# Fitting a nanobody to the strands of AF_0282

How does a binder cover greasy side chains without stranding the charges beside them? That is the problem on the UPF0212 protein AF_0282 from Archaeoglobus fulgidus, whose strands mix valine and isoleucine with glutamate and lysine. All structures and outcomes here are computed predictions, untested by experiment.

The target: MPDYLVVLQAAWIVRKARSVEDAMNIAVAEAGKKLNPDLDFVKIDVGDTACPKCNSPLKAVFMVAGVALVGLIFEMKVFNAKSPEHAAKIAKYEIGKRMPRIPLEVIEVAEIE

The starting nanobody: DVQLVESGGGLVQAGGSLRLSCAASGFTFSARIMYWGRQAPGKGREWVSFITPLSSETAYASSVKGRFTISRDNAKNTLYLQMNNLKPEDTALYYCAKLASAPDLDEDVSWGQGTQVTVSS

Structure prediction before any mutation:
Amino acid sequence: MPDYLVVLQAAWIVRKARSVEDAMNIAVAEAGKKLNPDLDFVKIDVGDTACPKCNSPLKAVFMVAGVALVGLIFEMKVFNAKSPEHAAKIAKYEIGKRMPRIPLEVIEVAEIE
Amino acid sequence: DVQLVESGGGLVQAGGSLRLSCAASGFTFSARIMYWGRQAPGKGREWVSFITPLSSETAYASSVKGRFTISRDNAKNTLYLQMNNLKPEDTALYYCAKLASAPDLDEDVSWGQGTQVTVSS
């Protein structure tokens, strides 16, 4: 059975951000803490997001009054999955159970060697 | 509107190098797996390489492995292909692409117009 790379996106709320850069750093660190140690192989970084109303691309951070909405990208390798759909379900489940109430979206799945 | 604009093609002698660029707009570039493909005269399209959003995974067709390097700059919404040790069989129209949707395995790709690479012997 092949291995897959699953790409997921989440919107992360940071409540005490002092700047855009601060918000980005906090979001990545908080998400990483929730996945550590079991999913420490999952790569996390900030990515651009879409406006929820107009679906236009936005910078990865939207910030008002010290509260930031940060777009996060996750890359997770899923070994020996039955199919791309199966890999997507595994990744969404594994990441999602460690961050309940955070909406996750599977963006893409690619078969890897 | 998804736009993918390739550049950097040209005529080069065998053994030479070229660096292709793909400027992307109209979608969330930093969240998408990006692909390079090519089409040689009289042949069908073939995939060449892909790179994941965070560059944790790259892959190459066996014909180019070790000679080509894919990279991306998410801050500039730009995809790159460094092509070294070029061979006449690398002559093709090169295009960058993204898939329409990950859960829809039947979806076609969005791709650019392409940039011509011609390798003389």

Numbering runs sequentially along each chain, without an antibody scheme. Each round edits the parent, the best design so far, in its binding loops, CDR1, CDR2 and CDR3.

## CDR1 and CDR2 across the strands

Is a variant with Ala31Leu in CDR1 and Asp104Gly and Asp108Glu in CDR3 a poorer binder than the parent? Yes, it is predicted to be poorer. Ala31 grazes target residues including Val7 and Ile73, and neither aspartate holds a steady contact. The variant cannot be placed reliably, so the cause is unclear.

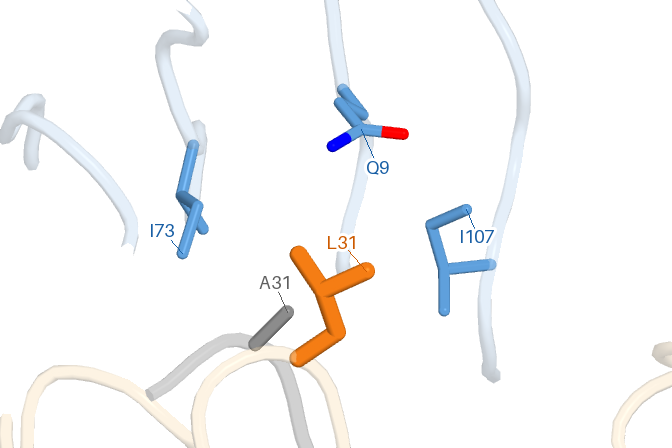
Ala31Leu, with the old side chain gray, the new one orange, and target Gln9, Ile73 and Ile107 blue. Dashes in these pictures mark polar contacts in a single prediction; the description keeps to bonds found in a majority of the models.

Is binding preserved, improved or reduced following Gly26Leu, Ala31Phe and Ile33Arg in CDR1? Greatly reduced, in the prediction, with no dependable pose. Gly26 has no steady partner, but Ile33 rests on target Val7 and Glu108. A charge may suit that valine badly, though the edits cannot be separated.

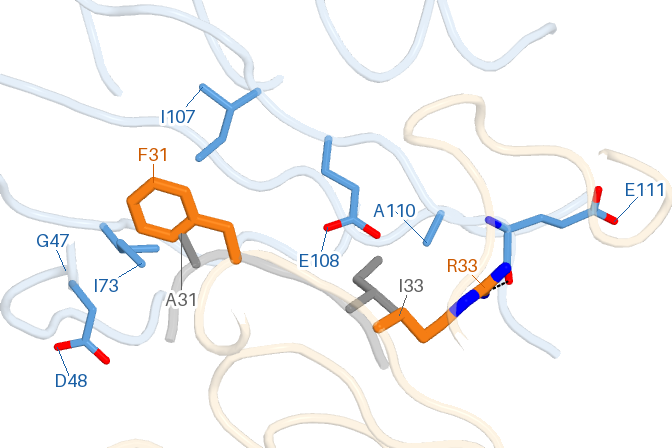
Ala31Phe and Ile33Arg, with target Ile73, Ile107 and Glu108.

What happens when the binder carries Ala31Val with Phe50Ile and Glu57Ile in CDR2? Predicted binding deteriorates sharply, and the pose is uncertain. In the parent, Phe50 covers target Ala110, while Glu57 lies against target Leu5 and pairs with Lys77. Isoleucine cannot form that salt bridge, which may contribute.

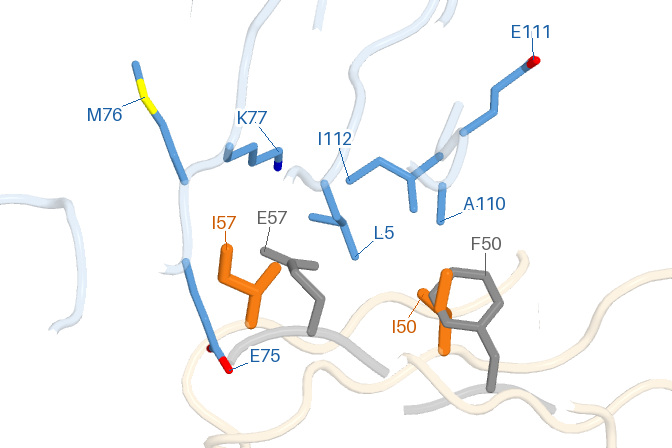
Glu57Ile and Phe50Ile, with target Leu5, Lys77 and Ala110.

Is the interaction likely to be reinforced by Gly26Tyr and Phe27Tyr in CDR1 and Ser55His in CDR2? No, it is expected to be undermined. Of the original residues only Ser55 even brushes the target, at Glu75, and without a reliable new pose the contacts explain little.

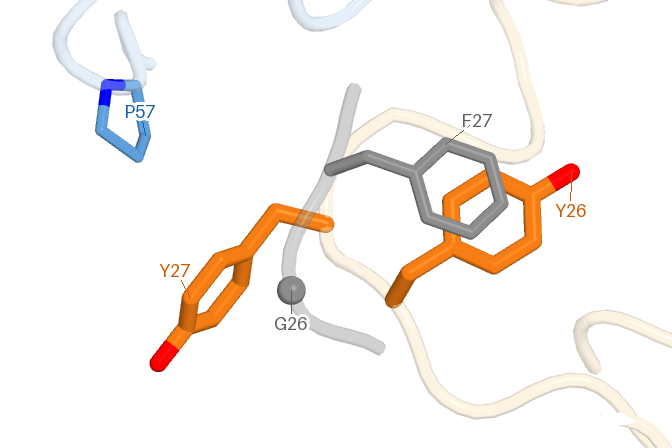
Phe27Tyr and Gly26Tyr, with target Pro57.

## CDR3 beside the helix

Do Thr52Ser in CDR2 and Ala102Leu and Asp104Gly in CDR3 make a better binder? Yes, the prediction says they do, and this becomes the parent. Ser52 keeps the hydrogen bond to target Glu75 but leaves Leu5. Position 102 loses its backbone bond to target Ile107, while Gly104 gains one to Glu85 on the target's helix. Glycine's flexibility may help, although it did not rescue the first round's combination.

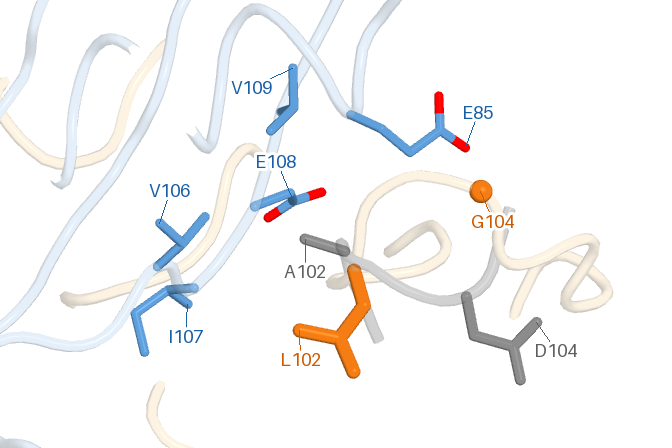
Ala102Leu and Asp104Gly, with target Glu85, Val106 and Ile107.

Is the variant with Ala31Leu, plus Pro103Ile and Asp106Asn in CDR3, a poorer binder? No, it is modelled as equivalent, so the parent stays. Leu31 settles against target Ile73, Ile103 trades the target's helix and Val109 for Val106, and Asn106 skims Val109. Ser30 loses its hydrogen bond to target Asp48, so gains and losses may cancel.

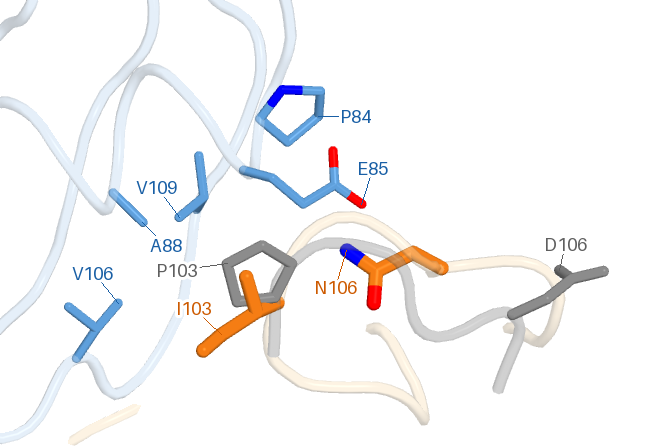
Pro103Ile and Asp106Asn, with target Pro84, Val106 and Val109.

## Around the target's Glu75 and Glu108

Is binding preserved, improved or reduced following Leu54Asn in CDR2 and Leu102His and Gly104Tyr in CDR3? Predicted binding is much reduced, with no trustworthy pose. Leu54 nestles among target Lys43, Ile44, Asp45, Ile73 and Glu75, where polar asparagine may fit poorly. Leu102 makes only light contact, but replacing Gly104 could disturb its bond to the helix.

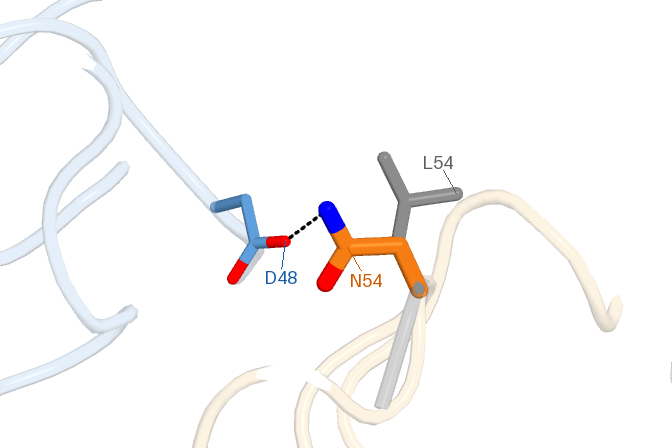
Leu54Asn and target Asp48, with the old binder laid onto the new pose.

What happens with Ser30Arg and Arg32Asn in CDR1, together with Leu54Ile? Computed binding deteriorates severely, and no clear pose emerges. Ser30 bonds to the backbone of target Asp48, and Arg32 forms a salt bridge with target Glu108 that asparagine cannot replace. Isoleucine, branching nearer the backbone, may also miss leucine's fit.

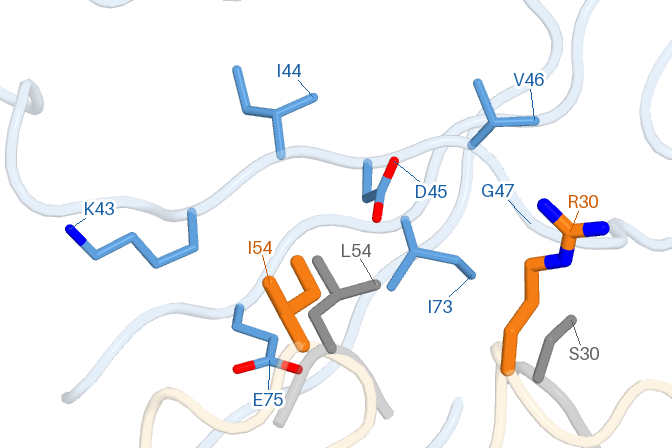
Leu54Ile and Ser30Arg, with target Lys43, Asp45, Ile73 and Glu75.

Are Ile33Phe, Gly104Asp and Asp108Glu likely to reinforce the interaction? No, they are predicted to undermine it badly, leaving the pose unresolved. Ile33 contacts target Val7, Glu108 and Ala110, while Asp108 has no steady partner. Restoring Asp104 could bring like charges together at target Glu85, though the starting design accommodates that aspartate.

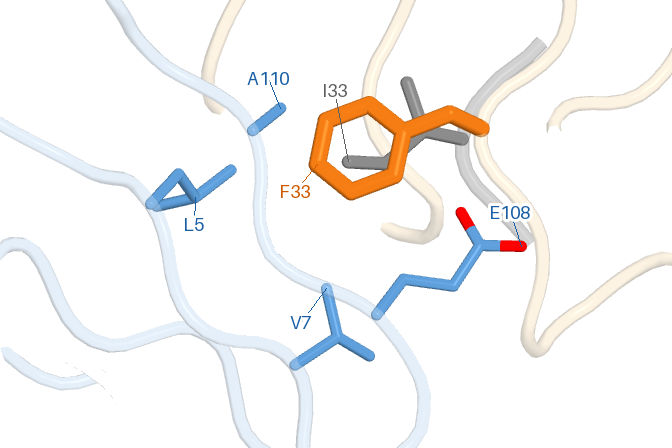
Ile33Phe, with target Leu5, Val7, Glu108 and Ala110.

Do Pro53Lys, Ser55Tyr and Glu57Met in CDR2 make a better binder? No, a far worse one by prediction, and one that cannot be confidently placed. Pro53 sits on target Val7 and Glu75, Ser55 brushes that glutamate, and Glu57 meets target Leu5. Losing proline's rigidity may unsettle the loop.

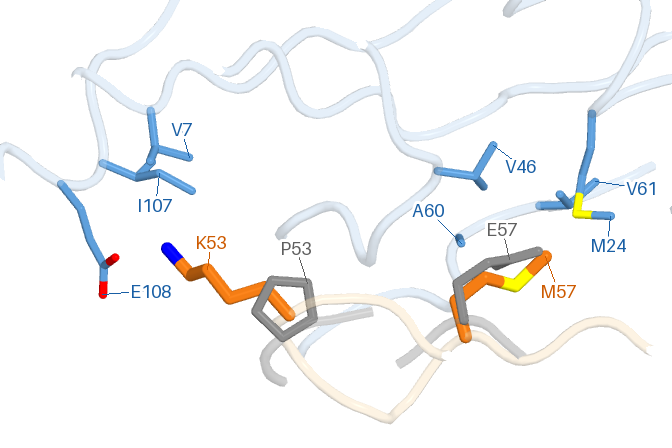
Glu57Met and Pro53Lys, with target Val7, Val46 and Ile107, the old binder overlaid on the new pose.

Is the variant with Ala31Met, Arg32Asn and Ile33Tyr in CDR1 a poorer binder? Yes, far poorer as computed, with no settled pose. Target Glu108 holds both Arg32's charge and Ile33's backbone, so changing them together may loosen that attachment.

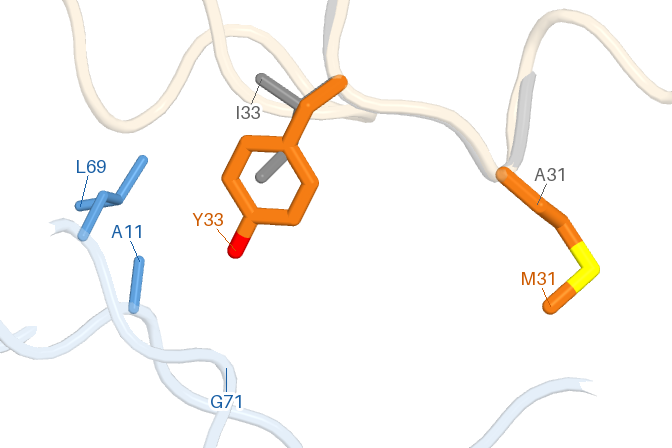
Ile33Tyr and Ala31Met, with target Ala11, Leu69 and Gly71, the old binder overlaid on the new pose.

## From the target's Ile73 to Val109

Is binding preserved, improved or reduced following Ala31Leu with Leu99Arg and Ser101Thr in CDR3? Predicted binding is greatly improved, and all three enter the parent. Leu31 presses on target Gln9 and Ile73, where alanine made little contact. Thr101 gains a backbone bond to target Val109, and Leu102 reaches the helix, while Arg99, like the leucine before it, only grazes target Glu108. Ala31Leu brought no gain in earlier company, so the combination probably matters.

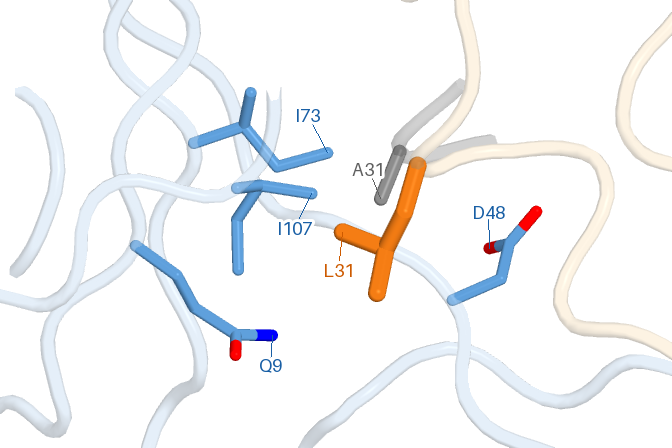
Ala31Leu, with target Gln9, Asp48, Ile73 and Ile107.

What happens when the binder carries Ile33Phe with Thr101Asn and Glu107Asp in CDR3? Modelled binding stays about level, and the parent stands. Phe33 keeps isoleucine's partners, suggesting room for a ring, and position 107 remains unengaged. Asn101 loses the bond to target Val109, perhaps offset by Leu31 reaching target Thr49 and Ile107.

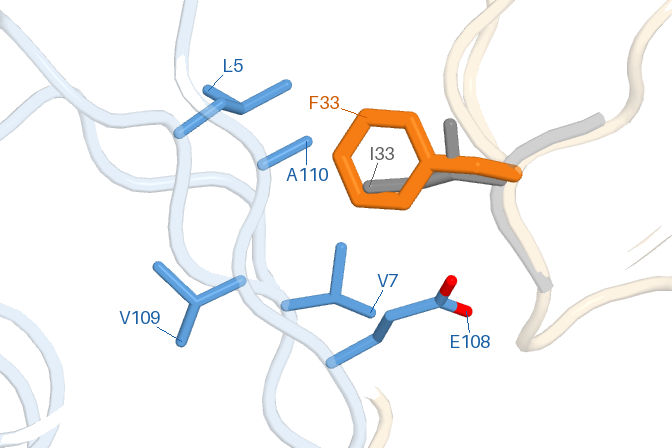
Ile33Phe, with target Leu5, Val7 and Glu108.

Is the interaction likely to be reinforced by Ile33Phe, Thr101Ser and Pro103Ile? No, the prediction leaves it much as is, and the edits are dropped. Phe33 again preserves its contacts. Ser101 gives up the backbone bond, while Ile103 exchanges target Ala110 for Glu85 and Val106, possibly an even trade.

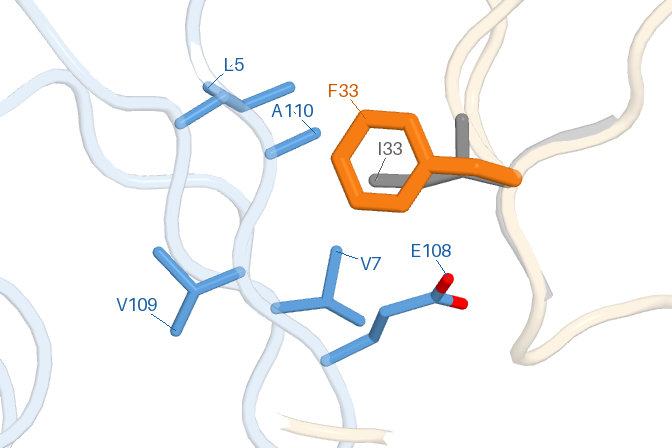
Ile33Phe, with target Val7, Val109 and Ala110.

## The target's Asp48 loop and the flanks of the site

Do Ser30Arg, Leu31Trp and Glu57Lys make a better binder? No, predicted binding is far worse, and the pose is doubtful. Lys57 could repel target Lys77, glutamate's former partner. Tryptophan may crowd target Gln9 and Ile73, and Arg30 removes the hydroxyl that bonds to target Asp48.

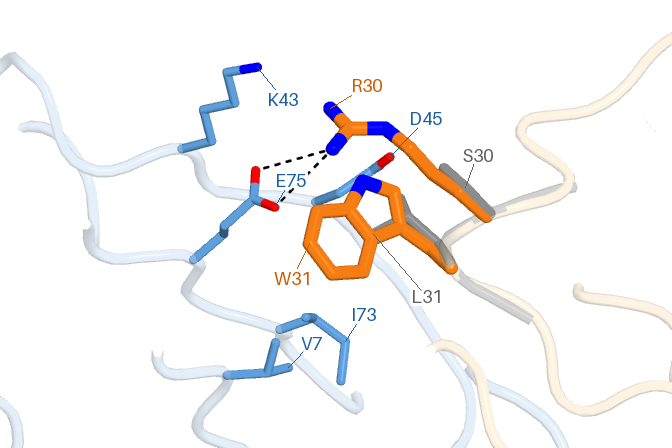
Leu31Trp and Ser30Arg, with target Val7, Ile73 and Glu75, the old binder overlaid on the new pose.

Is the variant with Thr28Arg and Ser30His in CDR1, plus Leu54Tyr, a poorer binder? Yes, it is predicted to be much poorer. Arg28 turns a glancing contact with target Asp48 into a salt bridge, and His30 bonds to the same residue. But Tyr54, despite a new bond to target Val46, loses leucine's packing against Lys43, Ile44 and Glu75. Leu31 also leaves target Ile73, and Glu57's salt bridge breaks. These losses apparently outweigh the new polar contacts.

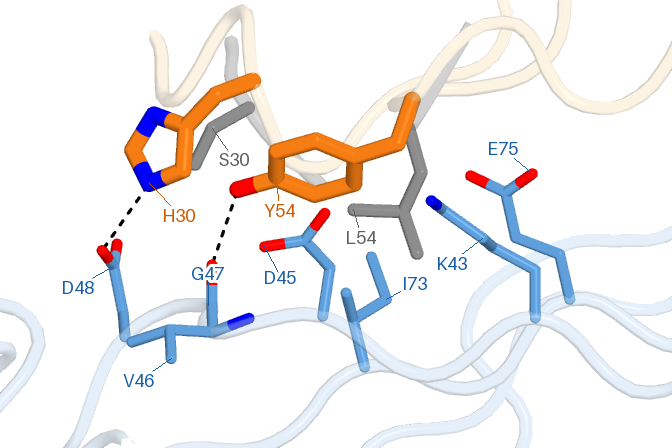
Leu54Tyr and Ser30His, with target Lys43, Val46, Asp48 and Ile73.

Is binding preserved, improved or reduced following Ala100Ser, Pro103Ile and Glu107Asp in CDR3? Improved, by prediction, and the edits are kept. Ile103 retains target Val109 and swaps Pro84 and Ala110 for Glu85 and Val106. Leu31 gains target Thr49 and Ile107, although Thr101's backbone bond and Leu102's helix contacts go. Neither Ser100 nor Asp107 holds a steady contact, and Pro103Ile also appeared in level rounds, so the contacts do not fully explain the gain.

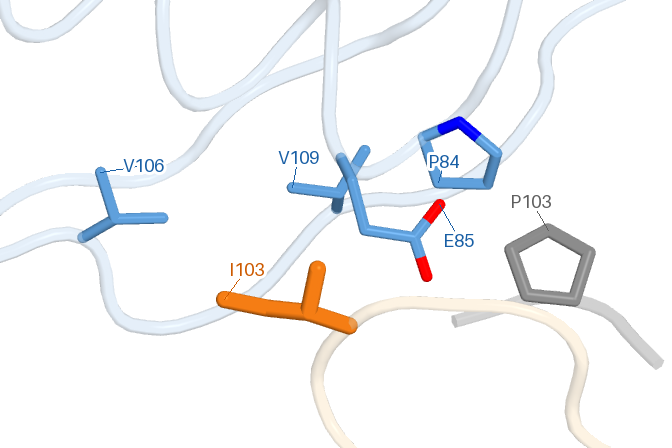
Pro103Ile, with target Pro84, Glu85, Val106 and Val109, the old binder overlaid on the new pose.

## The whole interface

That round gives the best design overall, with a confidently modelled interface and far better predicted binding than the start. It carries Ala31Leu, Thr52Ser, Leu99Arg, Ala100Ser, Ser101Thr, Ala102Leu, Pro103Ile, Asp104Gly and Glu107Asp.

Its sequence: DVQLVESGGGLVQAGGSLRLSCAASGFTFSLRIMYWGRQAPGKGREWVSFISPLSSETAYASSVKGRFTISRDNAKNTLYLQMNNLKPEDTALYYCAKRSTLIGLDDDVSWGQGTQVTVSS

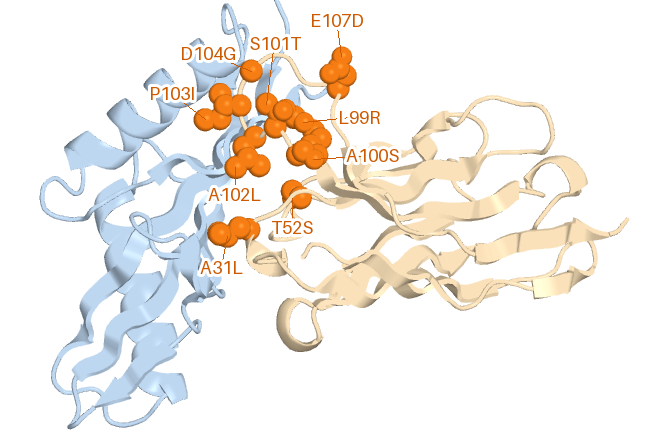
The final complex, with the target pale blue, the binder pale orange, and side chains that differ from the start as orange spheres.

So what does this target want? The predictions favor a hydrophobic centre: Leu31 and Leu54 on target Ile73, Pro53 on target Val7, and isoleucine at 33 over target Leu5 and Val7, where phenylalanine is sometimes tolerated. Around it they favor small hydroxyls, with Ser30 bonding to target Asp48 and Ser52 and Ser56 to target Glu75, and complementary charges, with Arg32 facing target Glu108 and Glu57 facing target Lys77. In CDR3, the favored combination has Ile103 on target Val106 and Val109, Arg99 bonding to the latter's backbone, and glycine at 104.

Because the edits came in groups, no single one is proven responsible. Still, the predictions argue against replacing Leu54, removing the charges at 32 and 57, or putting bulky residues at 30 and aromatic rings at 31.